The starting design is a 94-residue helical minibinder against a PemK/MazF family toxin from a Roseobacteraceae type II toxin-antitoxin system. It lays helices 4 and 5 across a basic surface made mostly of loops. All structures and binding effects here are computed, not measured.

Target: MSDNARPPRIEPRIKSAPRPRQVYWCDFPRDAHLPEFWKTRPVLILSPKVRLYGVATVVPLSTKPQPDNHLAHDFASPLPNGGRSWAICSHVTTVAVSRLTLVDGKAPRISDEDFQEVLRLVRGTIPTPRS

Starting binder: MEEVYRDFLREEYGATEAEIDEVIEILKEVGSFEELAEMSTDELQDILDPIIQKVEDFAVANYLGGIIQYYEELKRLMREARRGRYRGWSRYFQ

Here is the predicted structure of the unmutated complex.
């Protein structure tokens, strides 16, 4: 019995492609293995020039403090409830744009300062290539 | 300076002339092309994002988002156009 049916192509639920520094809700796969992210969670968009029918590189956000994770960065939450968000930079991943939805009808942006720190931490998860 | 945006939409997105006309009219409501050449990307995003949410044509909304994504390159080409150095998009692909 073949269980490997091709997954469907899902239409985007947003009108324009996500852009760097924006935050969206993301529907992570139901077949995730812990500690992968699952459920609908906020993500920060890292990649530029994303196509509407393409993929984006993202970092998930948590409301839980990350005291033992040197690859987390906290900032004032862009979400409607306020408080703090932690970008979990060790969990950088790609998602189809079709998984993304707006946050209360908007795509709030984090500051450039916070974005630059997230980029620095994400880069630290991958070795620098030798020339 | 308007032609830089028209060429971009045509070449990068394959937009129809009717779609391009609609995008150009929206940009003119934001400001003159001289004013657009001086805005930051953050300023443009703040103005266009509410407009994108209201636009009924999904392709036009996508093209407006594309303008934000390529805005620094578009500004550079608009500066070249003001200097008389813009040669049209397709001249570089012959």
């Amino acid at each position: 019995m073949s269980d490997n049916a091709r997954p469907p192509r899902i239409e985007p639920r947003i009108k324009s492609a996500p852009r760097p520094r924006q935050v969206y809700w993301c529907d992570f796969p139901r077949d995730a293995h812990l500690p992968e992210f699952w459920k609908t969670r906020p993500v920060l968009i890292l990649s530029p020039k994303v196509r509407l029918y393409g993929v984006a590189t993202v970092v998930p956000l948590s409301t839980k403090p990350q005291p033992d994770n040197h690859l987390a960065h906290d900032f004032a939450s862009p979400l409607p409830n306020g408080g703090r968000s932690w970008a979990i930079c060790s969990h950088v991943t790609t998602v189809a744009v079709s998984r993304l939805t707006l946050v209360d009808g908007k795509a709030p942006r984090i500051s450039d300062e916070d974005f630059q720190e997230v980029l620095r931490l994400v880069r630290g998860t991958i070795p620098t290539p030798r020339s | 300076m308007e032609e830089v945006y028209r060429d971009f939409l045509r070449e990068e997105y394959g937009a129809t002339e009717a779609e391009i006309d609609e995008v150009i009219e929206i940009l003119k409501e934001v400001g003159s092309f001289e004013e657009l050449a001086e805005m930051s990307t953050d300023e443009l995003q703040d103005i266009l994002d509410p407009i994108i949410q209201k636009v009924e044509d999904f392709a036009v909304a996508n093209y407006l988002g594309g303008i934000i994504q390529y805005y620094e390159e578009l500004k550079r080409l608009m500066r070249e156009a003001r200097r008389g150095r813009y040669r049209g998009w397709s001249r570089y692909f012959q």

On helix 4, the binder's D42, D46 and D49 form salt bridges with the target's R21, R109 and R19. Helix 5 rests against the target's K15, R19, K49 and L52, while E12 on helix 1 pairs with target R51. This design is the first template, meaning the best so far, on which each mutant is built. Mutations always refer to the binder.

## Mutant 1: N62Q, Q69D

Both sites are on helix 5. N62 packs against target L52, while Q69 lies against target R19 and K49 and hydrogen-bonds to the V50 backbone. The pair seems to diminish predicted affinity sharply, and the template stays. No reliable pose emerges. Aspartate is shorter than glutamine and cannot donate a hydrogen bond, which may matter, though N62Q could also contribute.

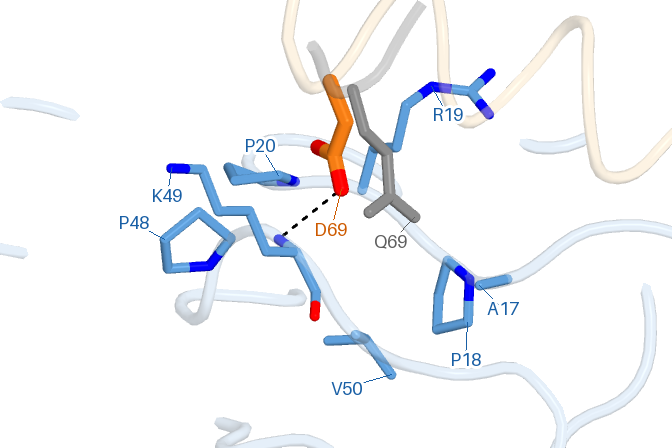
Q69D near target R19, K49 and V50, with the old side chain gray, the new one orange and target residues blue. Throughout, dashed lines are the polar contacts of just the one model drawn; the description keeps to bonds found in a majority of the models.

## Mutant 2: A61F, N62E

On helix 5, A61 touches target K15 and N62 touches target L52. The affinity prediction falls steeply, so neither mutation is kept. The model cannot place this binder with confidence. A phenyl ring may simply be too big for the space alanine occupies.

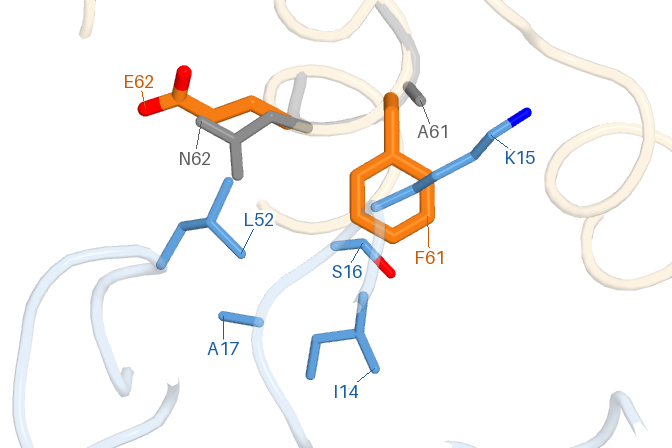
A61F and N62E laid onto the earlier pose, near target K15 and L52.

## Mutant 3: Y13W, D42K

Y13 on helix 1 grazes target R51, and D42 on helix 4 bridges target R21 and R109. This mutant is predicted to bind far less tightly than the template and is dropped. Its pose is uncertain, but lysine between two arginines would be expected to turn attraction into repulsion. The tryptophan's share is unknown.

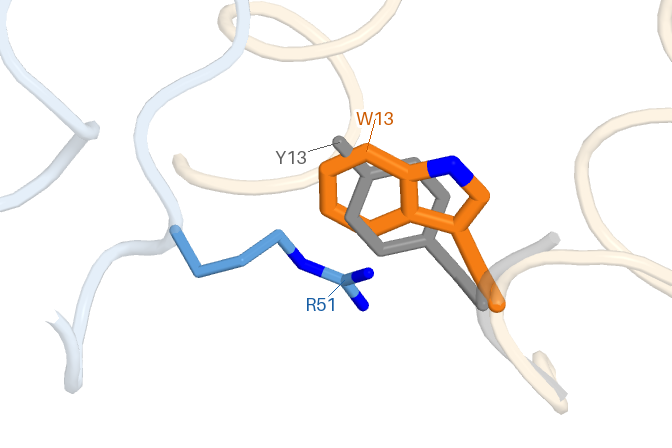
Y13W laid onto the earlier pose, beside target R51.

## Mutant 4: Q53L, Q69Y

Q53 on helix 4 hydrogen-bonds to target K15 through its backbone, and Q69 links to the target's V50 backbone. After these mutations, the modelled hold is much looser, and the template stands. There is no dependable pose. Leucine could in principle keep a backbone bond, so I suspect the tyrosine, which is bulkier than glutamine and lacks its amide.

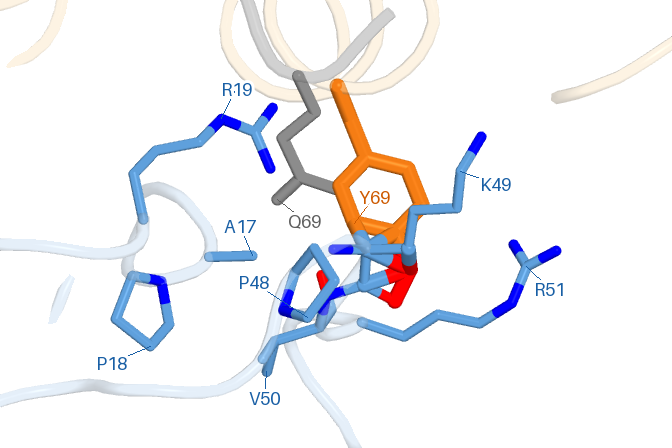
Q69Y among target P18, R19, K49 and V50.

## Mutant 5: D42P, Q45L

D42 pairs with target R21 and R109, while Q45, a turn along helix 4, hydrogen-bonds to R19 and leans on R109. With both replaced, predicted binding appears greatly diminished, and the mutant is set aside. No convincing complex forms in the model. Neither new side chain can hydrogen-bond to arginine, which probably leaves that cluster short of partners.

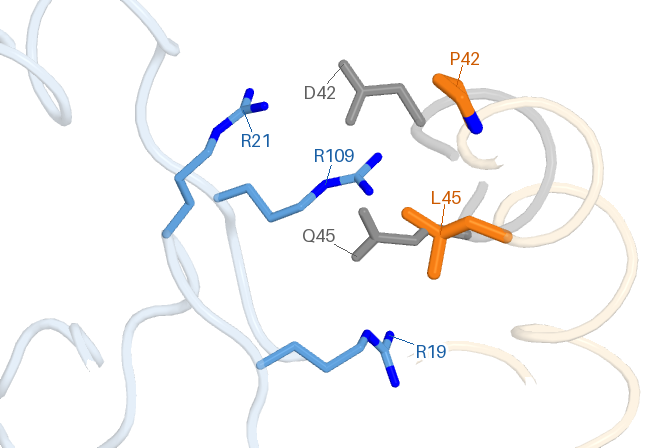
D42P and Q45L facing target R19, R21 and R109.

## Mutant 6: E12Q, I68E, Q69W

E12 forms a salt bridge with target R51, and I68 and Q69 both rest on target R19. Here the mutations lower computed binding drastically, leaving the template unchanged. Without a trustworthy pose, I cannot separate the neutralized acid, the lost hydrophobic side chain and the bulky indole.

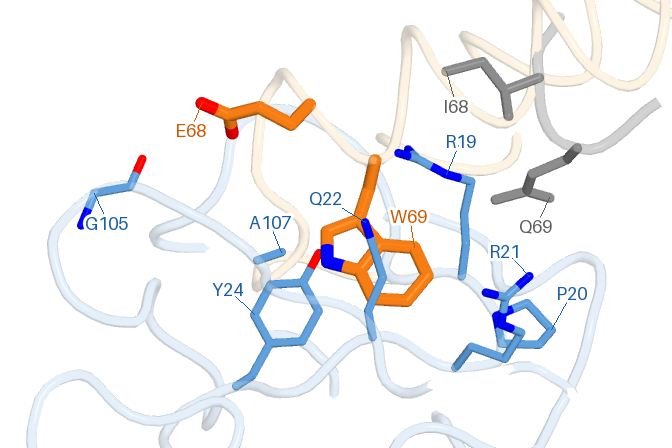
I68E and Q69W laid onto the earlier pose, near target R19, P20, R21 and Q22.

## Mutant 7: Q45E, F58L

Q45 contacts target R19 and R109, and F58 on helix 5 packs against target K15. The pair seems to enhance predicted affinity and becomes the template. E45 now forms salt bridges with both arginines, while L58 keeps the K15 contact. Binder I52 also settles against target S16, and D42 against R109. Adding charge without changing shape is the likely benefit, although F58L comes with it.

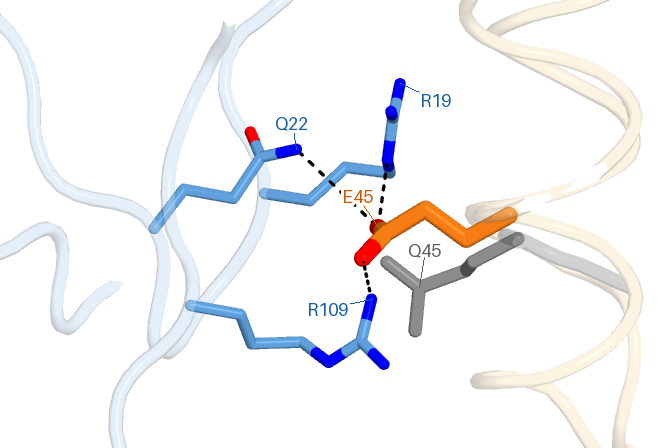
Q45E with target R19, Q22 and R109.

## Mutant 8: D42A, Q53E, Q69D

D42 engages target R21 and R109, Q53 bonds to K15 through its backbone, and Q69 now reaches the backbones of both K49 and V50. The affinity prediction is far down, so the template stays. No pose is well defined. The added acids evidently do not compensate, perhaps because both D42's charge and Q69's amide are gone.

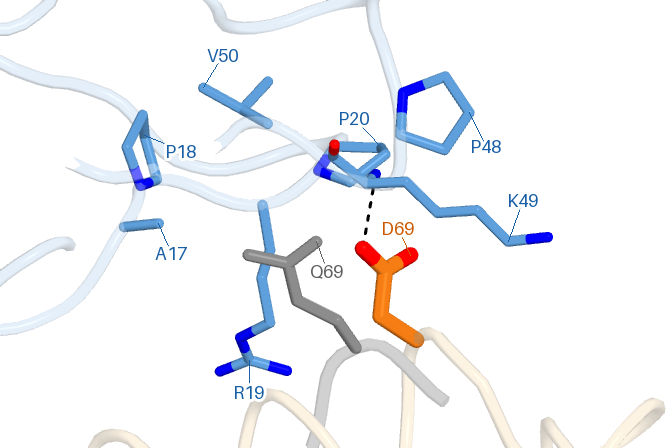
Q69D beside target R19, K49 and V50.

## Mutant 9: A37F, E73D, F93N

These residues, on helices 3, 5 and 6 respectively, make no lasting contact with the target. The mutant is predicted to bind more tightly than the template and replaces it. D73 forms a salt bridge with target K49, while F37 and N93 stay clear. Binder Y13 now packs against target R51, and Q69 adds a hydrogen bond to the P18 backbone. The shorter acid may present its charge better to K49, though it is not tested alone.

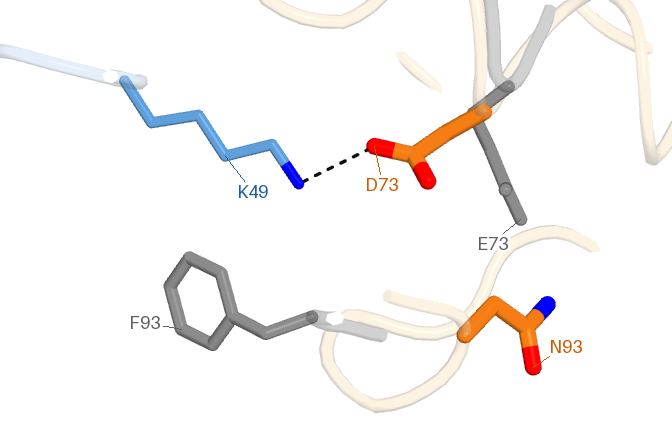
E73D and F93N, with target K49 shown.

## Mutant 10: A61S, I68V, Y71F

Along helix 5, A61 touches target K15, I68 touches target R19, and Y71 has no steady partner on the target. After these mutations, the modelled hold is looser, and none is carried forward. S61 gains a hydrogen bond to the K15 backbone, and V68 still meets R19. However, Q69 loses its bond to P18, and binder I52 trades its K15 backbone bond and S16 contact for packing on K15. The smaller valine may support this region less well.

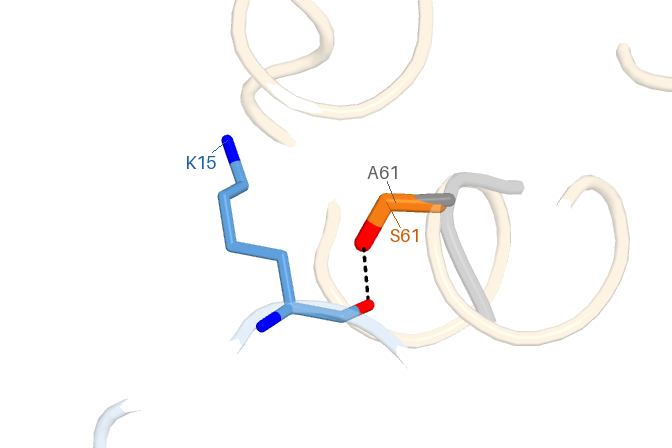
A61S beside target K15.

## Mutant 11: E45Q, K54N, N62L

E45 bridges target R19 and R109, K54 on helix 4 brushes K15, and N62 rests on L52. With these mutations present, predicted binding appears severely diminished, and the template is retained. Q45 still hydrogen-bonds to R19 but forms no salt bridges. N54 makes no steady contact, L62 still meets L52, and the Y13–R51 and Q69–P18 contacts disappear. The lost charge at 45 plausibly explains part of the drop.

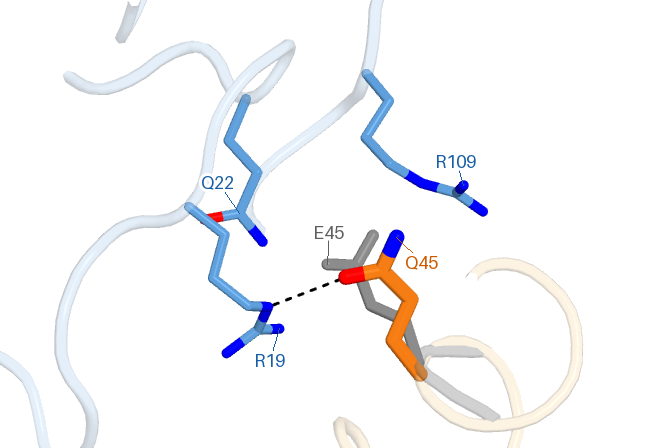
E45Q with target R19, Q22 and R109.

## Mutant 12: E56D, A61S, N62D

E56, in the loop before helix 5, has no stable target contact, while A61 and N62 touch target K15 and L52. Here the mutations raise computed binding, giving a new template. S61 hydrogen-bonds to the K15 backbone, D62 adds a backbone-to-backbone bond with K15 while keeping L52, and D56 just reaches K15. Small polar residues seem to suit this loop. A61S also appears in mutant 10, so that loss more likely came from I68V or Y71F.

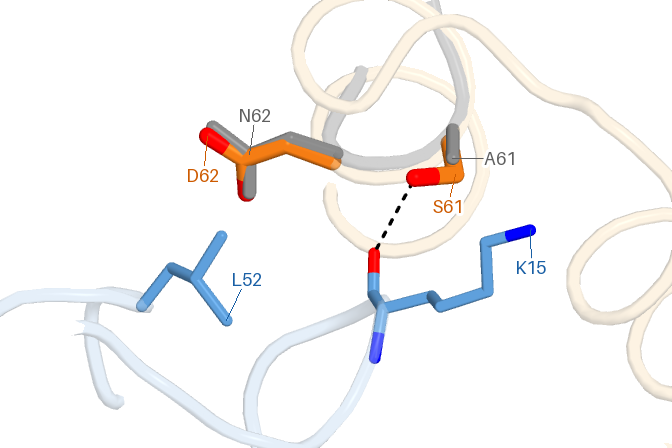
A61S and N62D against target K15 and L52.

## Mutant 13: S61A, Q69A

S61 bonds to the target's K15 backbone, and Q69 to the backbones of P18, K49 and V50. The pair seems to cut predicted affinity heavily and is discarded. A61 hardly reaches K15, and A69 keeps only packing against K49. The binder shifts, breaking the E12–R51 and D42–R21 salt bridges, though D62 picks up R51. Earlier templates sit well with A61, so losing Q69 is the likelier cause.

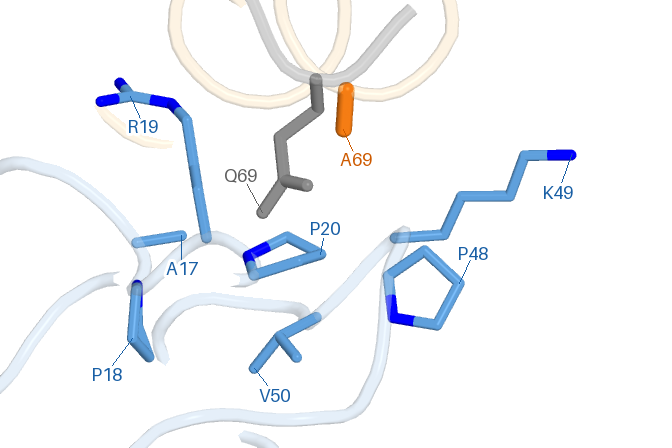
Q69A near target P18, K49 and V50.

## Mutant 14: D49W, Q69Y, Y70W

D49 on helix 4 pairs with target R19, Q69 ties together the target's two loops, and Y70 packs against K49. The affinity prediction drops a long way, and the template stays. In a shifted pose, W49 lies against target S16, L102, K106 and A107, Y69 moves to R19, P20 and R109, and W70 loses contact. The E12–R51 and D42–R21 bridges break. The large rings probably cannot fit the original arrangement, and their new contacts apparently do not compensate.

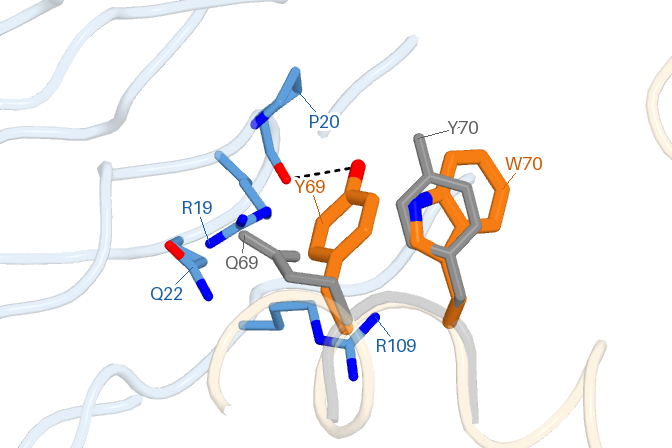
Q69Y and Y70W near target R19, P20 and R109, with the old binder laid onto the new pose.

## Mutant 15: S40T, Y63L, R76E

S40 sits in a loop, Y63 and R76 are on helix 5, and none touches the target consistently. This mutant is predicted to bind more tightly and becomes the template. The new residues make no steady contacts either, so the interface does not explain the gain. R76E makes the binder more negative, which could suit this basic surface.

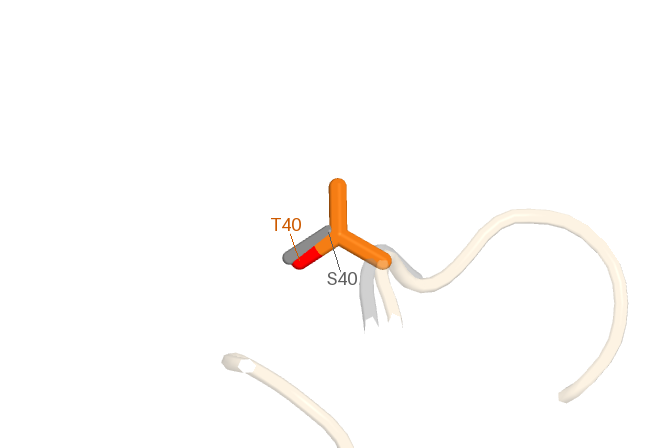
S40T, with no target residue close enough to be drawn.

## Mutant 16: E45Q, L58W, S61A

E45 bridges target R19 and R109 and hydrogen-bonds to Q22, L58 packs against K15 and L52, and S61 bonds to the K15 backbone. After these mutations, the modelled hold is looser, so the template is kept. Q45 gives up the salt bridges and the Q22 bond, W58 exchanges L52 for I14, and A61 loses the hydrogen bond. Each could contribute. The milder loss than in mutant 13, which shares S61A, again points to Q69.

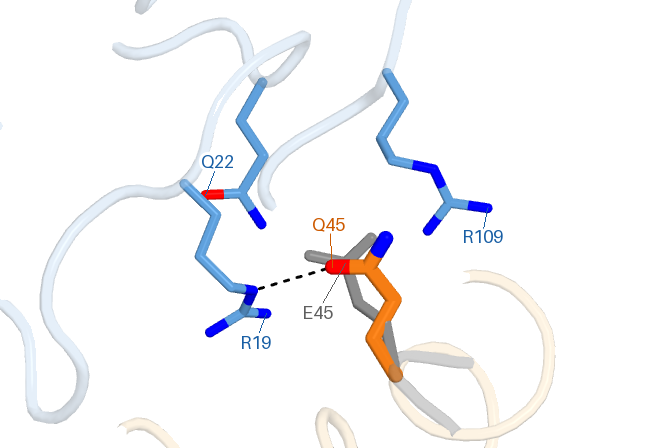
E45Q facing target R19, Q22 and R109.

## Mutant 17: I52Y, Q53K

On helix 4, I52 packs against target K15 and S16, and Q53 bonds to K15 through its backbone. With both changed, predicted binding appears much diminished, and the mutant is not kept. Its placement is unreliable. Tyrosine may crowd the loop, and lysine brings positive charge close to K15.

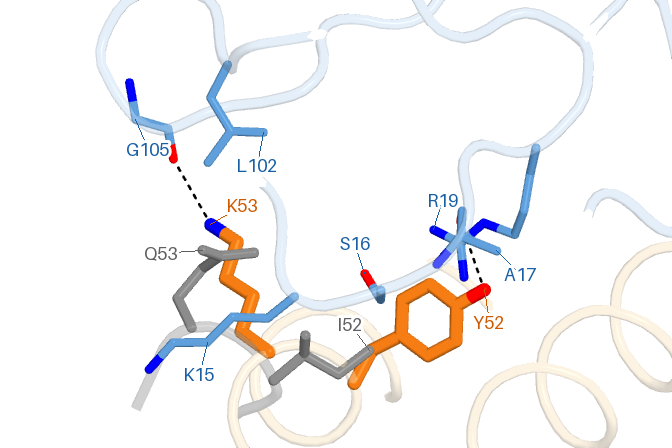
I52Y and Q53K near target K15, S16 and A17.

## What the target wants

The best design is mutant 15, which also carries the mutations of mutants 7, 9 and 12. It has a confidently modelled interface and is predicted to bind far better than the start.

Final binder: MEEVYRDFLREEYGATEAEIDEVIEILKEVGSFEELFEMTTDELEDILDPIIQKVDDLAVSDLLGGIIQYYEDLKELMREARRGRYRGWSRYNQ

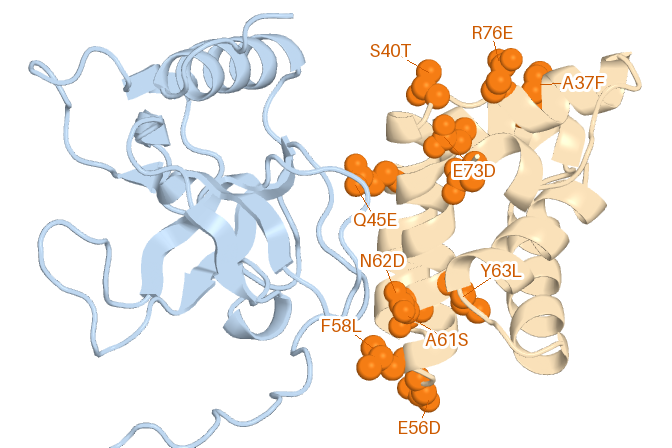
The final complex, with the target pale blue, the binder pale orange and side chains that differ from the start as orange spheres.

The predictions favor acids placed against the target's basic side chains. Binder D42, E45, D46 and D49 meet the R19, R21 and R109 cluster, while E12 and D73 pair with R51 and K49. Position 69 appears to need glutamine, whose amide can bond to exposed target backbone. Every mutant replacing it fares far worse, though each carries other mutations too.

Around target K15, the models favor serine at 61 and aspartate at 62, alongside backbone bonds from Q53 and V55. Medium aliphatic side chains at 52, 58 and 68 supply packing, with Y13 and Y70 lying against R51 and K49.

The predictions argue against removing the acids at 42 and 45, putting lysine opposite this basic surface, and introducing large rings at 49, 52, 61 or 69. Since no mutation is tested alone, these preferences remain inferences from combinations.